# Mutating a minibinder against an HMA domain-containing protein

The target is an HMA domain-containing protein from Calidithermus: MSALSRIKRIIVTLSGPNLKAAQLERLRAELEALPGVIGAFISAQTEMAHVVFDSERIKWAQIQKRLEEAGLEVKTLGLGGEHLDPLRAQGA

The starting binder: MSIREIKREKLEEKLKELEKILEIIKKNGDKKDKEVKKFFKYLDFLKEFLDSIKKGKYESFYDNLKLEIQEFAEDLDQFVEKELKKNQ

This is the structural model for those sequences.
């Protein structure tokens, strides 16, 4: 696979007692400052996040840990059937 | 009209198409189905993501958003197949 296969993207749901938009925007900026994170989008309205990262520079577990340190519970969004995000990291 | 505006327009049209499918499922199925609610919530997330790109943020993620919409459509297809069997 090409260099694009090392770039991963994950969408997760976030839960917590106080999902305030200002706090989530600061968290989004903190995530993008992590070496290996290419971009992060966090929606307070839908309580979801999309993170793109270089899997050779940072692991999802490290990104998830930072979200959990901010007081958020992180879950992969399961959408029906057999495809509970097994192929989400595959590129075009 | 720029290339970026054309790309956004195509993605918006795809999301509208998927929303119409979800509305049909909602009308013909169990309105309280948790799965239908998850699909609508995810659709709203994808719409918001696209709106952020329109505001000049995350423009480098057009290809990623396109892939997420394609995967959403595949998941919805599988859900529709399951709902059709439920009604037989």
């Amino acid at each position: 696979m090409s260099a694009l296969s090392r770039i991963k993207r994950i969408i997760v749901t976030l839960s917590g007692p106080n999902l305030k938009a200002a706090q989530l925007e600061r968290l989004r900026a903190e995530l993008e400052a992590l070496p290996g994170v290419i971009g992060a989008f966090i929606s307070a309205q839908t309580e979801m996040a999309h993170v793109v990262f270089d899997s050779e520079r940072i692991k999802w577990a490290q990104i998830q840990k930072r979200l959990e340190e901010a007081g958020l519970e992180v879950k992969t969004l399961g959408l029906g059937g057999e495809h509970l995000d097994p192929l989400r990291a595959q590129g075009a | 009209m720029s290339i970026r505006e054309i790309k956004r327009e195509k993605l918006e049209e795809k999301l509208k198409e998927l929303e119409k499918i979800l509305e049909i499922i909602k009308k013909n199925g169990d309105k309280k189905d948790k799965e239908v609610k998850k699909f609508f919530k995810y659709l709203d997330f994808l719409k918001e993501f696209l709106d952020s790109i329109k505001k000049g943020k995350y423009e480098s993620f057009y290809d990623n958003l396109k892939l997420e919409i394609q995967e959403f459509a595949e998941d919805l297809d599988q859900f529709v197949e399951k709902e059709l069997k439920k009604n037989q």

Nothing here is measured: all structures and effects on binding are computed predictions.

## F45E and F61L

Q: Do F45E and F61L make this a better binder in the prediction?

A: No, a far worse one, with no reliably placed complex. In the parent sequence, the best design so far, F45 on helix 2 nestles among target I11, F41, M48 and H50, while F61 on helix 3 meets target G39. Burying a charge at 45 is probably costly, though the mutations are not tested separately.

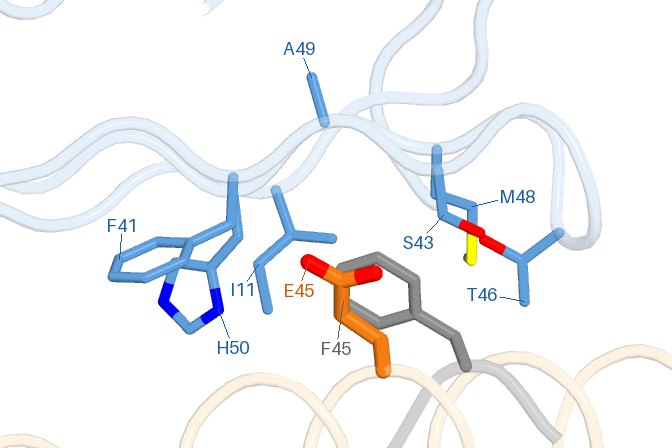
F45E near target I11, F41, M48 and H50, with the old side chain gray, the new one orange and target residues blue. Only one of the repeated predictions is pictured each time, with dashes for its possible hydrogen bonds; some don't hold up in repeat predictions, and the text doesn't count them.

## F39N

Q: Does the F39N variant represent an improvement in predicted binding?

A: No, it is neither better nor worse. F39 on helix 2 rests against target L79, whereas asparagine finds no lasting partner. That hydrophobic contact appears dispensable. The parent sequence stays.

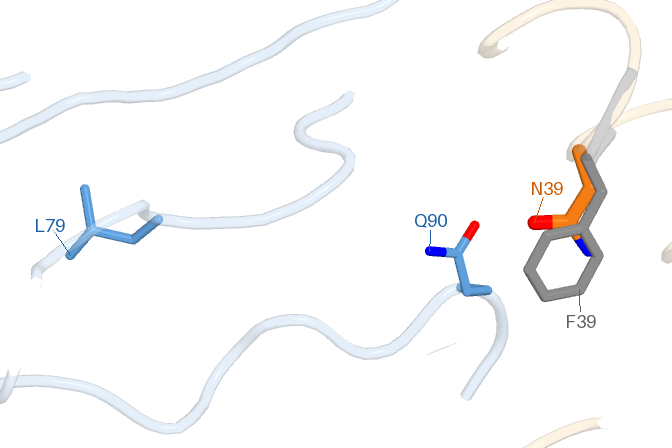
F39N with target L79 and Q90.

## E71T

Q: Does E71T weaken or strengthen the modelled association with the target?

A: It does neither, and is not kept. E71 on helix 3 forms a salt bridge with target R9, which threonine only grazes. Binder E68 also pairs with R9, perhaps making a second acid redundant.

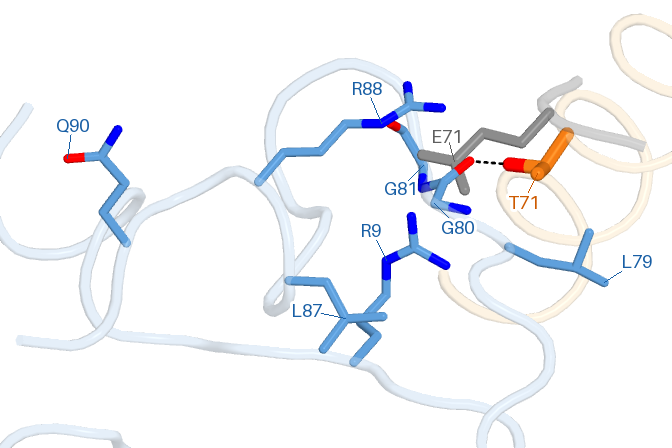
E71T with target residues including R9 and L79.

## E35K

Q: Suppose E35K is introduced. What happens to predicted binding?

A: Probably little changes. Both side chains at this helix 2 position merely brush target loop residues G78 and L79, which may explain why reversing the charge matters so little. E35 stays.

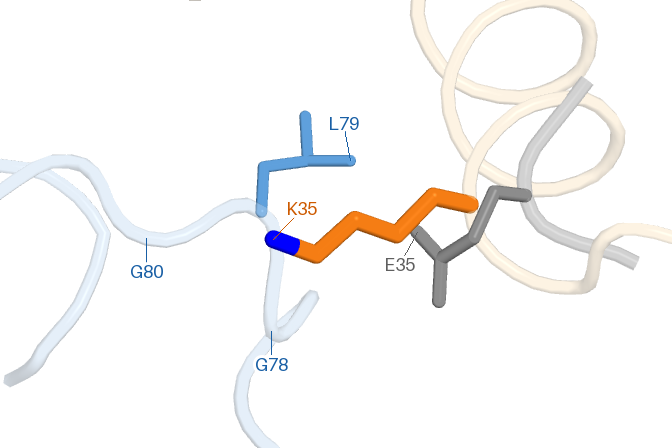
E35K beside target G78, L79 and G80.

## E35D and N64Y

Q: Is the variant with E35D and N64Y worth synthesizing if my goal is tighter binding?

A: Likely yes: predicted binding is far better. N64 on helix 3 scarcely reaches the target, but tyrosine lies against its strand residues I7, R9 and V52. Binder D35 also settles against target L79. The broad aromatic contact is a plausible source of the gain, although either mutation could contribute. Both enter the parent sequence.

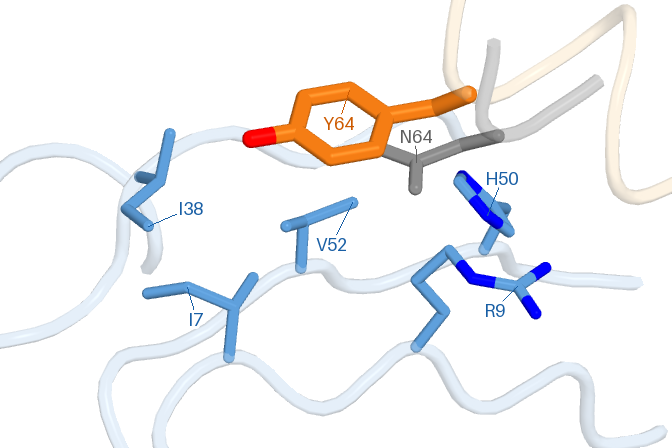
N64Y with target I7, R9, I38, H50 and V52.

## F49S and Y58I

Q: Are F49S and Y58I predicted to make a better binder?

A: No, a worse one, so both are dropped. F49 on helix 2 contacts target F41 and H50. Serine retains only F41, and binder E68 loses its hydrogen bond to H50. In the binder's loop, I58 trades tyrosine's faint contact with target R28 for packing against F41. Losing the ring beside H50 may outweigh that gain.

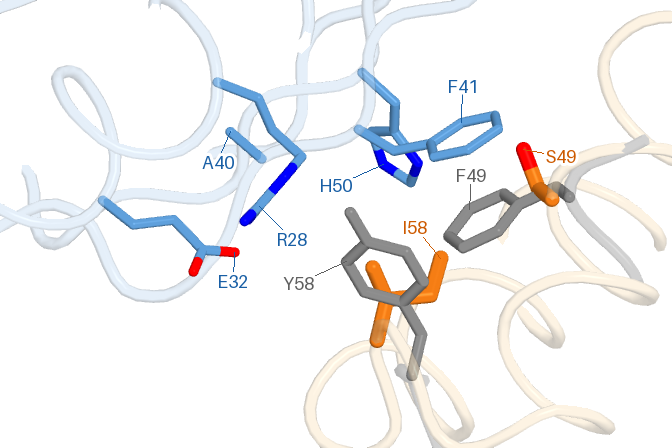
F49S and Y58I with target residues including R28, F41 and H50.

## Y64R and E71D

Q: Does the variant with Y64R and E71D represent an improvement in computed binding?

A: No, a regression, and it is set aside. R64 still touches target V52 but loses I7 and R9, while D71 preserves the salt bridge to R9. This suggests a cost in replacing the ring with a positive charge near the target's arginine.

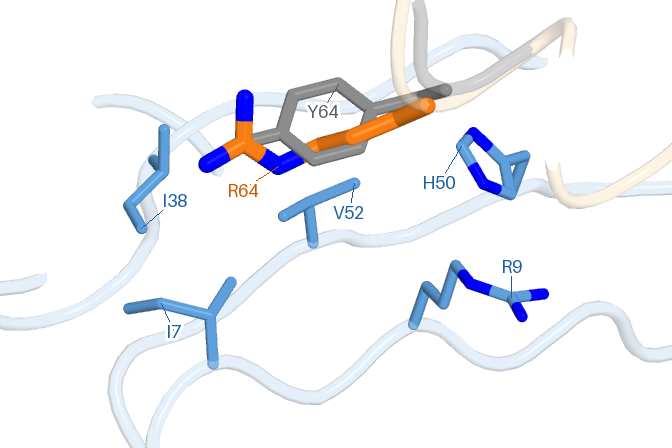
Y64R with target residues including I7, R9 and V52.

## K41S and E68Y

Q: Do K41S and E68Y weaken or strengthen the predicted association?

A: They weaken it greatly, leaving the binding position uncertain. In the parent sequence, which stays, K41 on helix 2 lies along target T46 and M48. E68 on helix 3 pairs with target R9 and hydrogen-bonds to H50. Tyrosine lacks glutamate's charge and serine lacks lysine's reach, so either may be responsible.

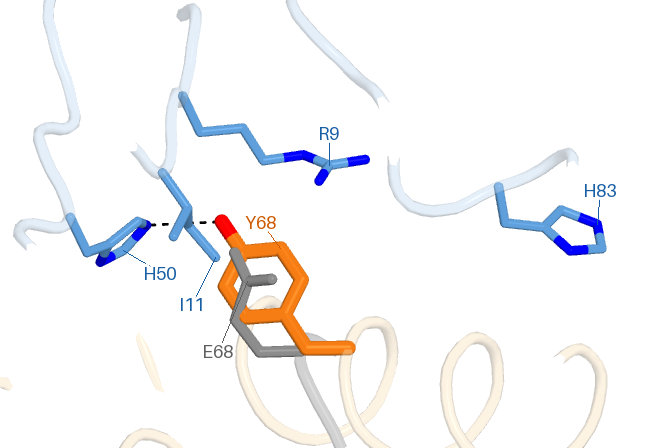
E68Y with target R9, I11, H50 and H83.

## F39L and E71Q

Q: Suppose F39L and E71Q are introduced. What is expected to happen to binding?

A: Probably very little, and neither is kept. Leucine maintains the contact with target L79. Glutamine stays against target H83 but gives up the salt bridge to R9, again suggesting that position 71 needs no charge.

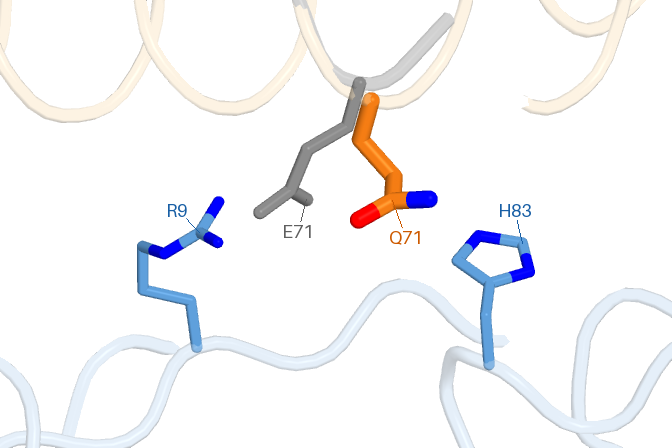
E71Q with target R9 and H83.

## K41R

Q: Is the K41R variant worth synthesizing for tighter binding?

A: Probably not, as predicted binding looks unchanged. Arginine exchanges lysine's packing against target T46 and M48 for a T13 contact, hydrogen bonds to the T46 and E47 backbone, and an E47 salt bridge. Contacts lost elsewhere, with target H83 and L84, may offset these. K41 remains.

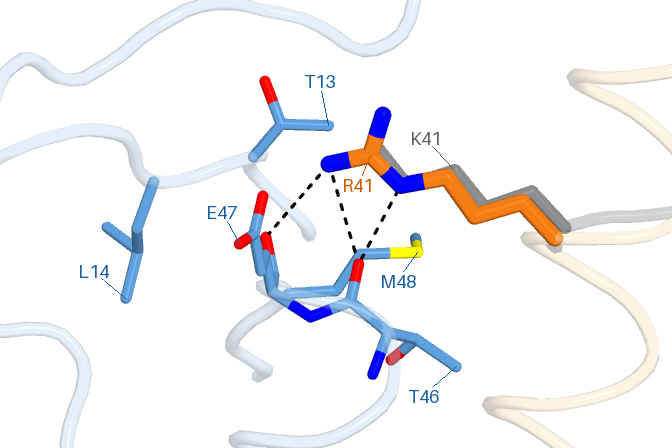
K41R with target T13, L14, T46, E47 and M48.

## Y42L and D75A

Q: Do Y42L and D75A make this a better binder in the model?

A: Yes, they do, and both join the parent sequence. On helix 2, L42 keeps target I11 and L77 and adds M48, giving up tyrosine's L84 contact and H83 hydrogen bond. On helix 3, A75 meets target L84, which aspartate only skims. Binder K38 and K41 also gain polar contacts. Compact nonpolar side chains may fit this hydrophobic surface better, but the credit cannot be divided.

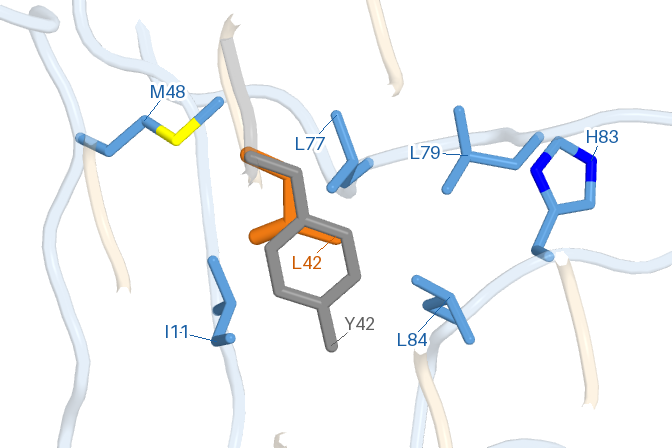
Y42L with target residues including I11, M48, L77 and H83.

## F49H and Y64G

Q: Does the variant with F49H and Y64G represent a predicted improvement?

A: No, a large regression, and it is discarded. H49 retains target F41 and H50 and hydrogen-bonds to H50, while binder E68 loses its own bond there. Glycine removes the packing against target I7, R9 and V52 and may loosen the helix. Both mutations could hurt.

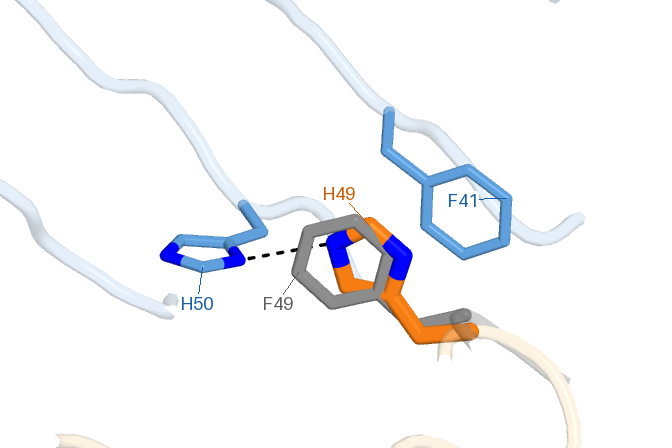
F49H with target F41 and H50.

## D35H and F45T

Q: Do D35H and F45T weaken or strengthen the computed association?

A: They weaken it sharply, with no dependable bound arrangement, and are dropped. D35 only skirts target L79 and G80 in the parent sequence, whereas F45 is surrounded by target residues. Threonine is probably too small to replace that ring, though its effect is not isolated.

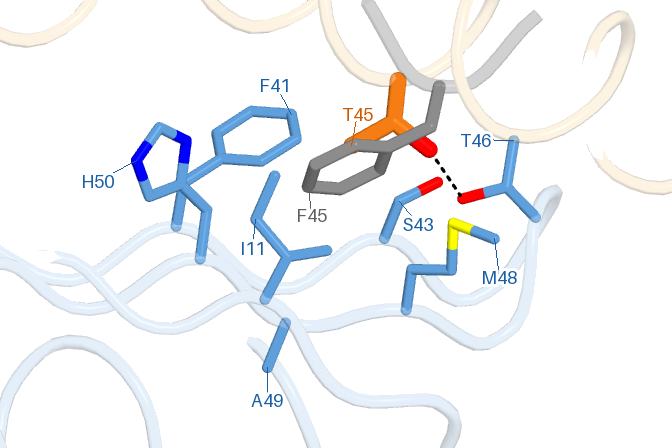
F45T with target residues including I11, F41, M48 and H50.

## S52A

Q: Suppose S52A is introduced. What happens to modelled binding?

A: Probably almost nothing. S52 on helix 2 sits against target F41, and alanine touches it more lightly. The hydroxyl seems to contribute little, and the parent sequence stands.

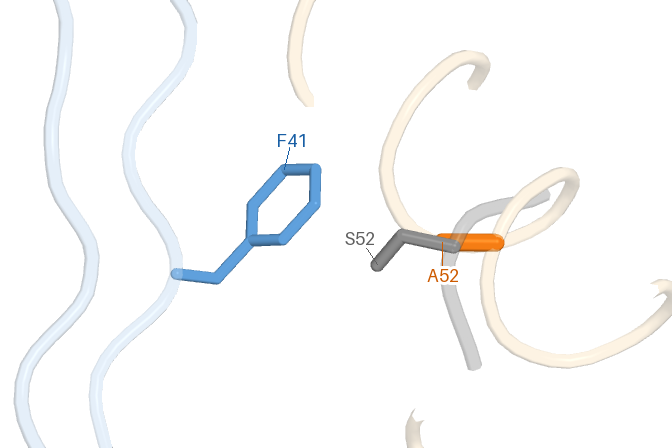
S52A beside target F41.

## E48Q and E68D

Q: Is the variant with E48Q and E68D worth making if I want tighter binding?

A: No, it is predicted to bind far worse. On helix 2, Q48 keeps the hydrogen bond to target S43 and adds one to Q45, but stops packing against F41 and S43. The shorter D68 keeps its bonds to target R9 and H50 but loses I11. Binder A75 also leaves target L84. Polar bonds apparently cannot replace close packing here.

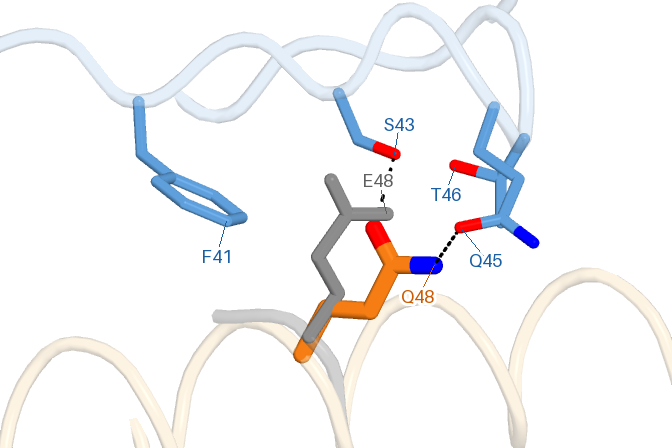
E48Q with target F41, S43, Q45 and T46.

## F49Y and F61T

Q: Are F49Y and F61T expected to make a better binder?

A: No, it is about the same, and neither is adopted. Y49 preserves the ring contacts with target F41 and H50 and adds a hydrogen bond to H50. T61 keeps target G39 and swaps I38 for V52. Both changes seem tolerated, unless their effects cancel.

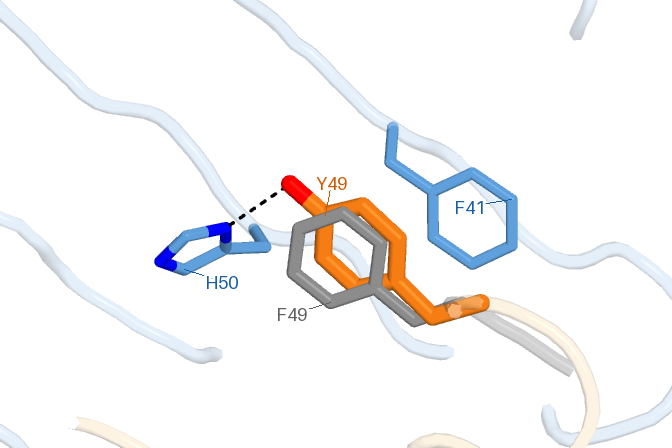
F49Y with target F41 and H50.

## K41E and L67F

Q: Does the variant with K41E and L67F represent an improvement in modelled binding?

A: No, a regression, so the parent sequence stays. E41 loses lysine's hydrogen bond to the target T46 backbone and its salt bridge with E47, which may now repel it. On helix 3, F67 contacts target R9 as leucine does, making the charge reversal the likelier cause.

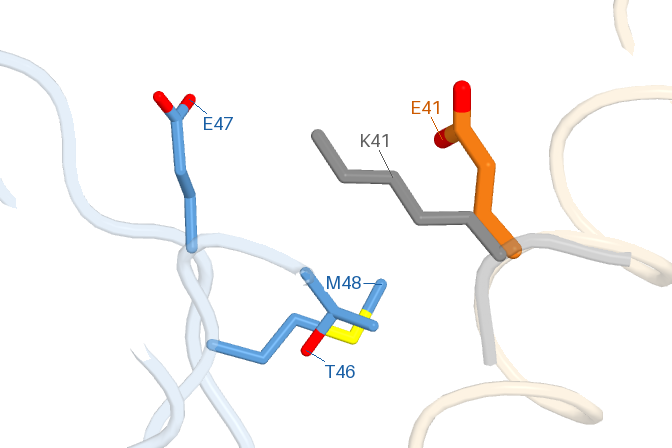
K41E with target T46, E47 and M48.

## Y58H

Q: Does Y58H weaken or strengthen the predicted association?

A: It strengthens it, and is kept. Neither side chain at this loop position holds a steady contact with the target, so the contacts do not explain the gain.

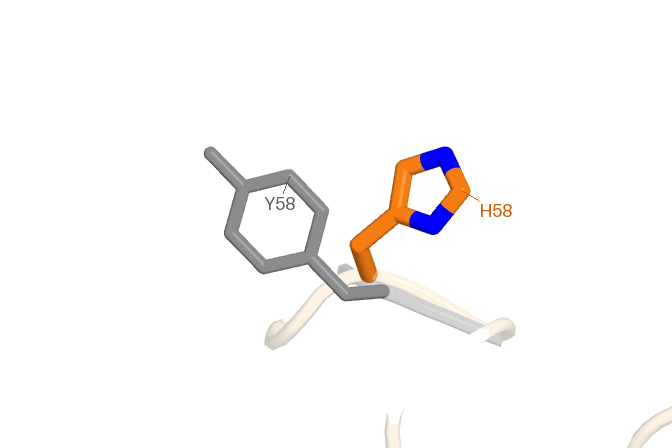
Y58H, with no target residue close enough to draw.

## What the predictions favor

The best design carries E35D, Y42L, Y58H, N64Y and D75A, and is predicted to bind far better than the start: MSIREIKREKLEEKLKELEKILEIIKKNGDKKDKDVKKFFKLLDFLKEFLDSIKKGKHESFYDYLKLEIQEFAEALDQFVEKELKKNQ

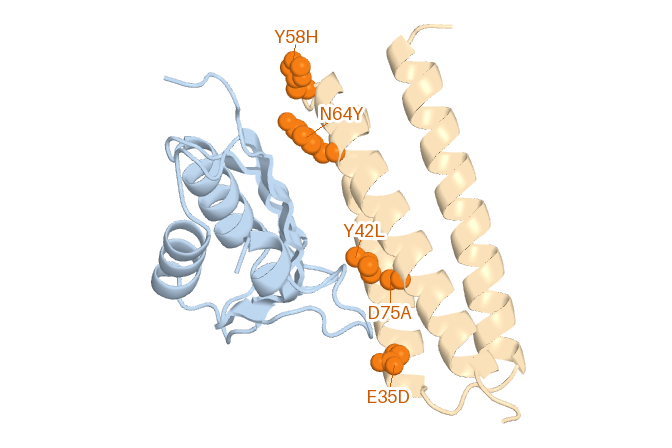
The final complex, with the target pale blue, the binder pale orange and mutated side chains as orange spheres.

The predictions favor aromatic rings against the target's strands: binder F45 among I11, F41, M48 and H50, phenylalanine or tyrosine at 49 beside F41 and H50, and Y64 over I7, R9 and V52. Glutamates at binder positions 48 and 68 combine packing with polar bonds, and lysine or arginine at 41 suits target T46 and E47. Binder L42 with A75 is favored, as is H58, while positions 39, 52 and 71 tolerate change.

The predictions argue against small or charged replacements for the central rings, an acid at binder position 41, and even conservative changes to 48 and 68 together. These warnings come from paired mutations, so each position's share remains an inference.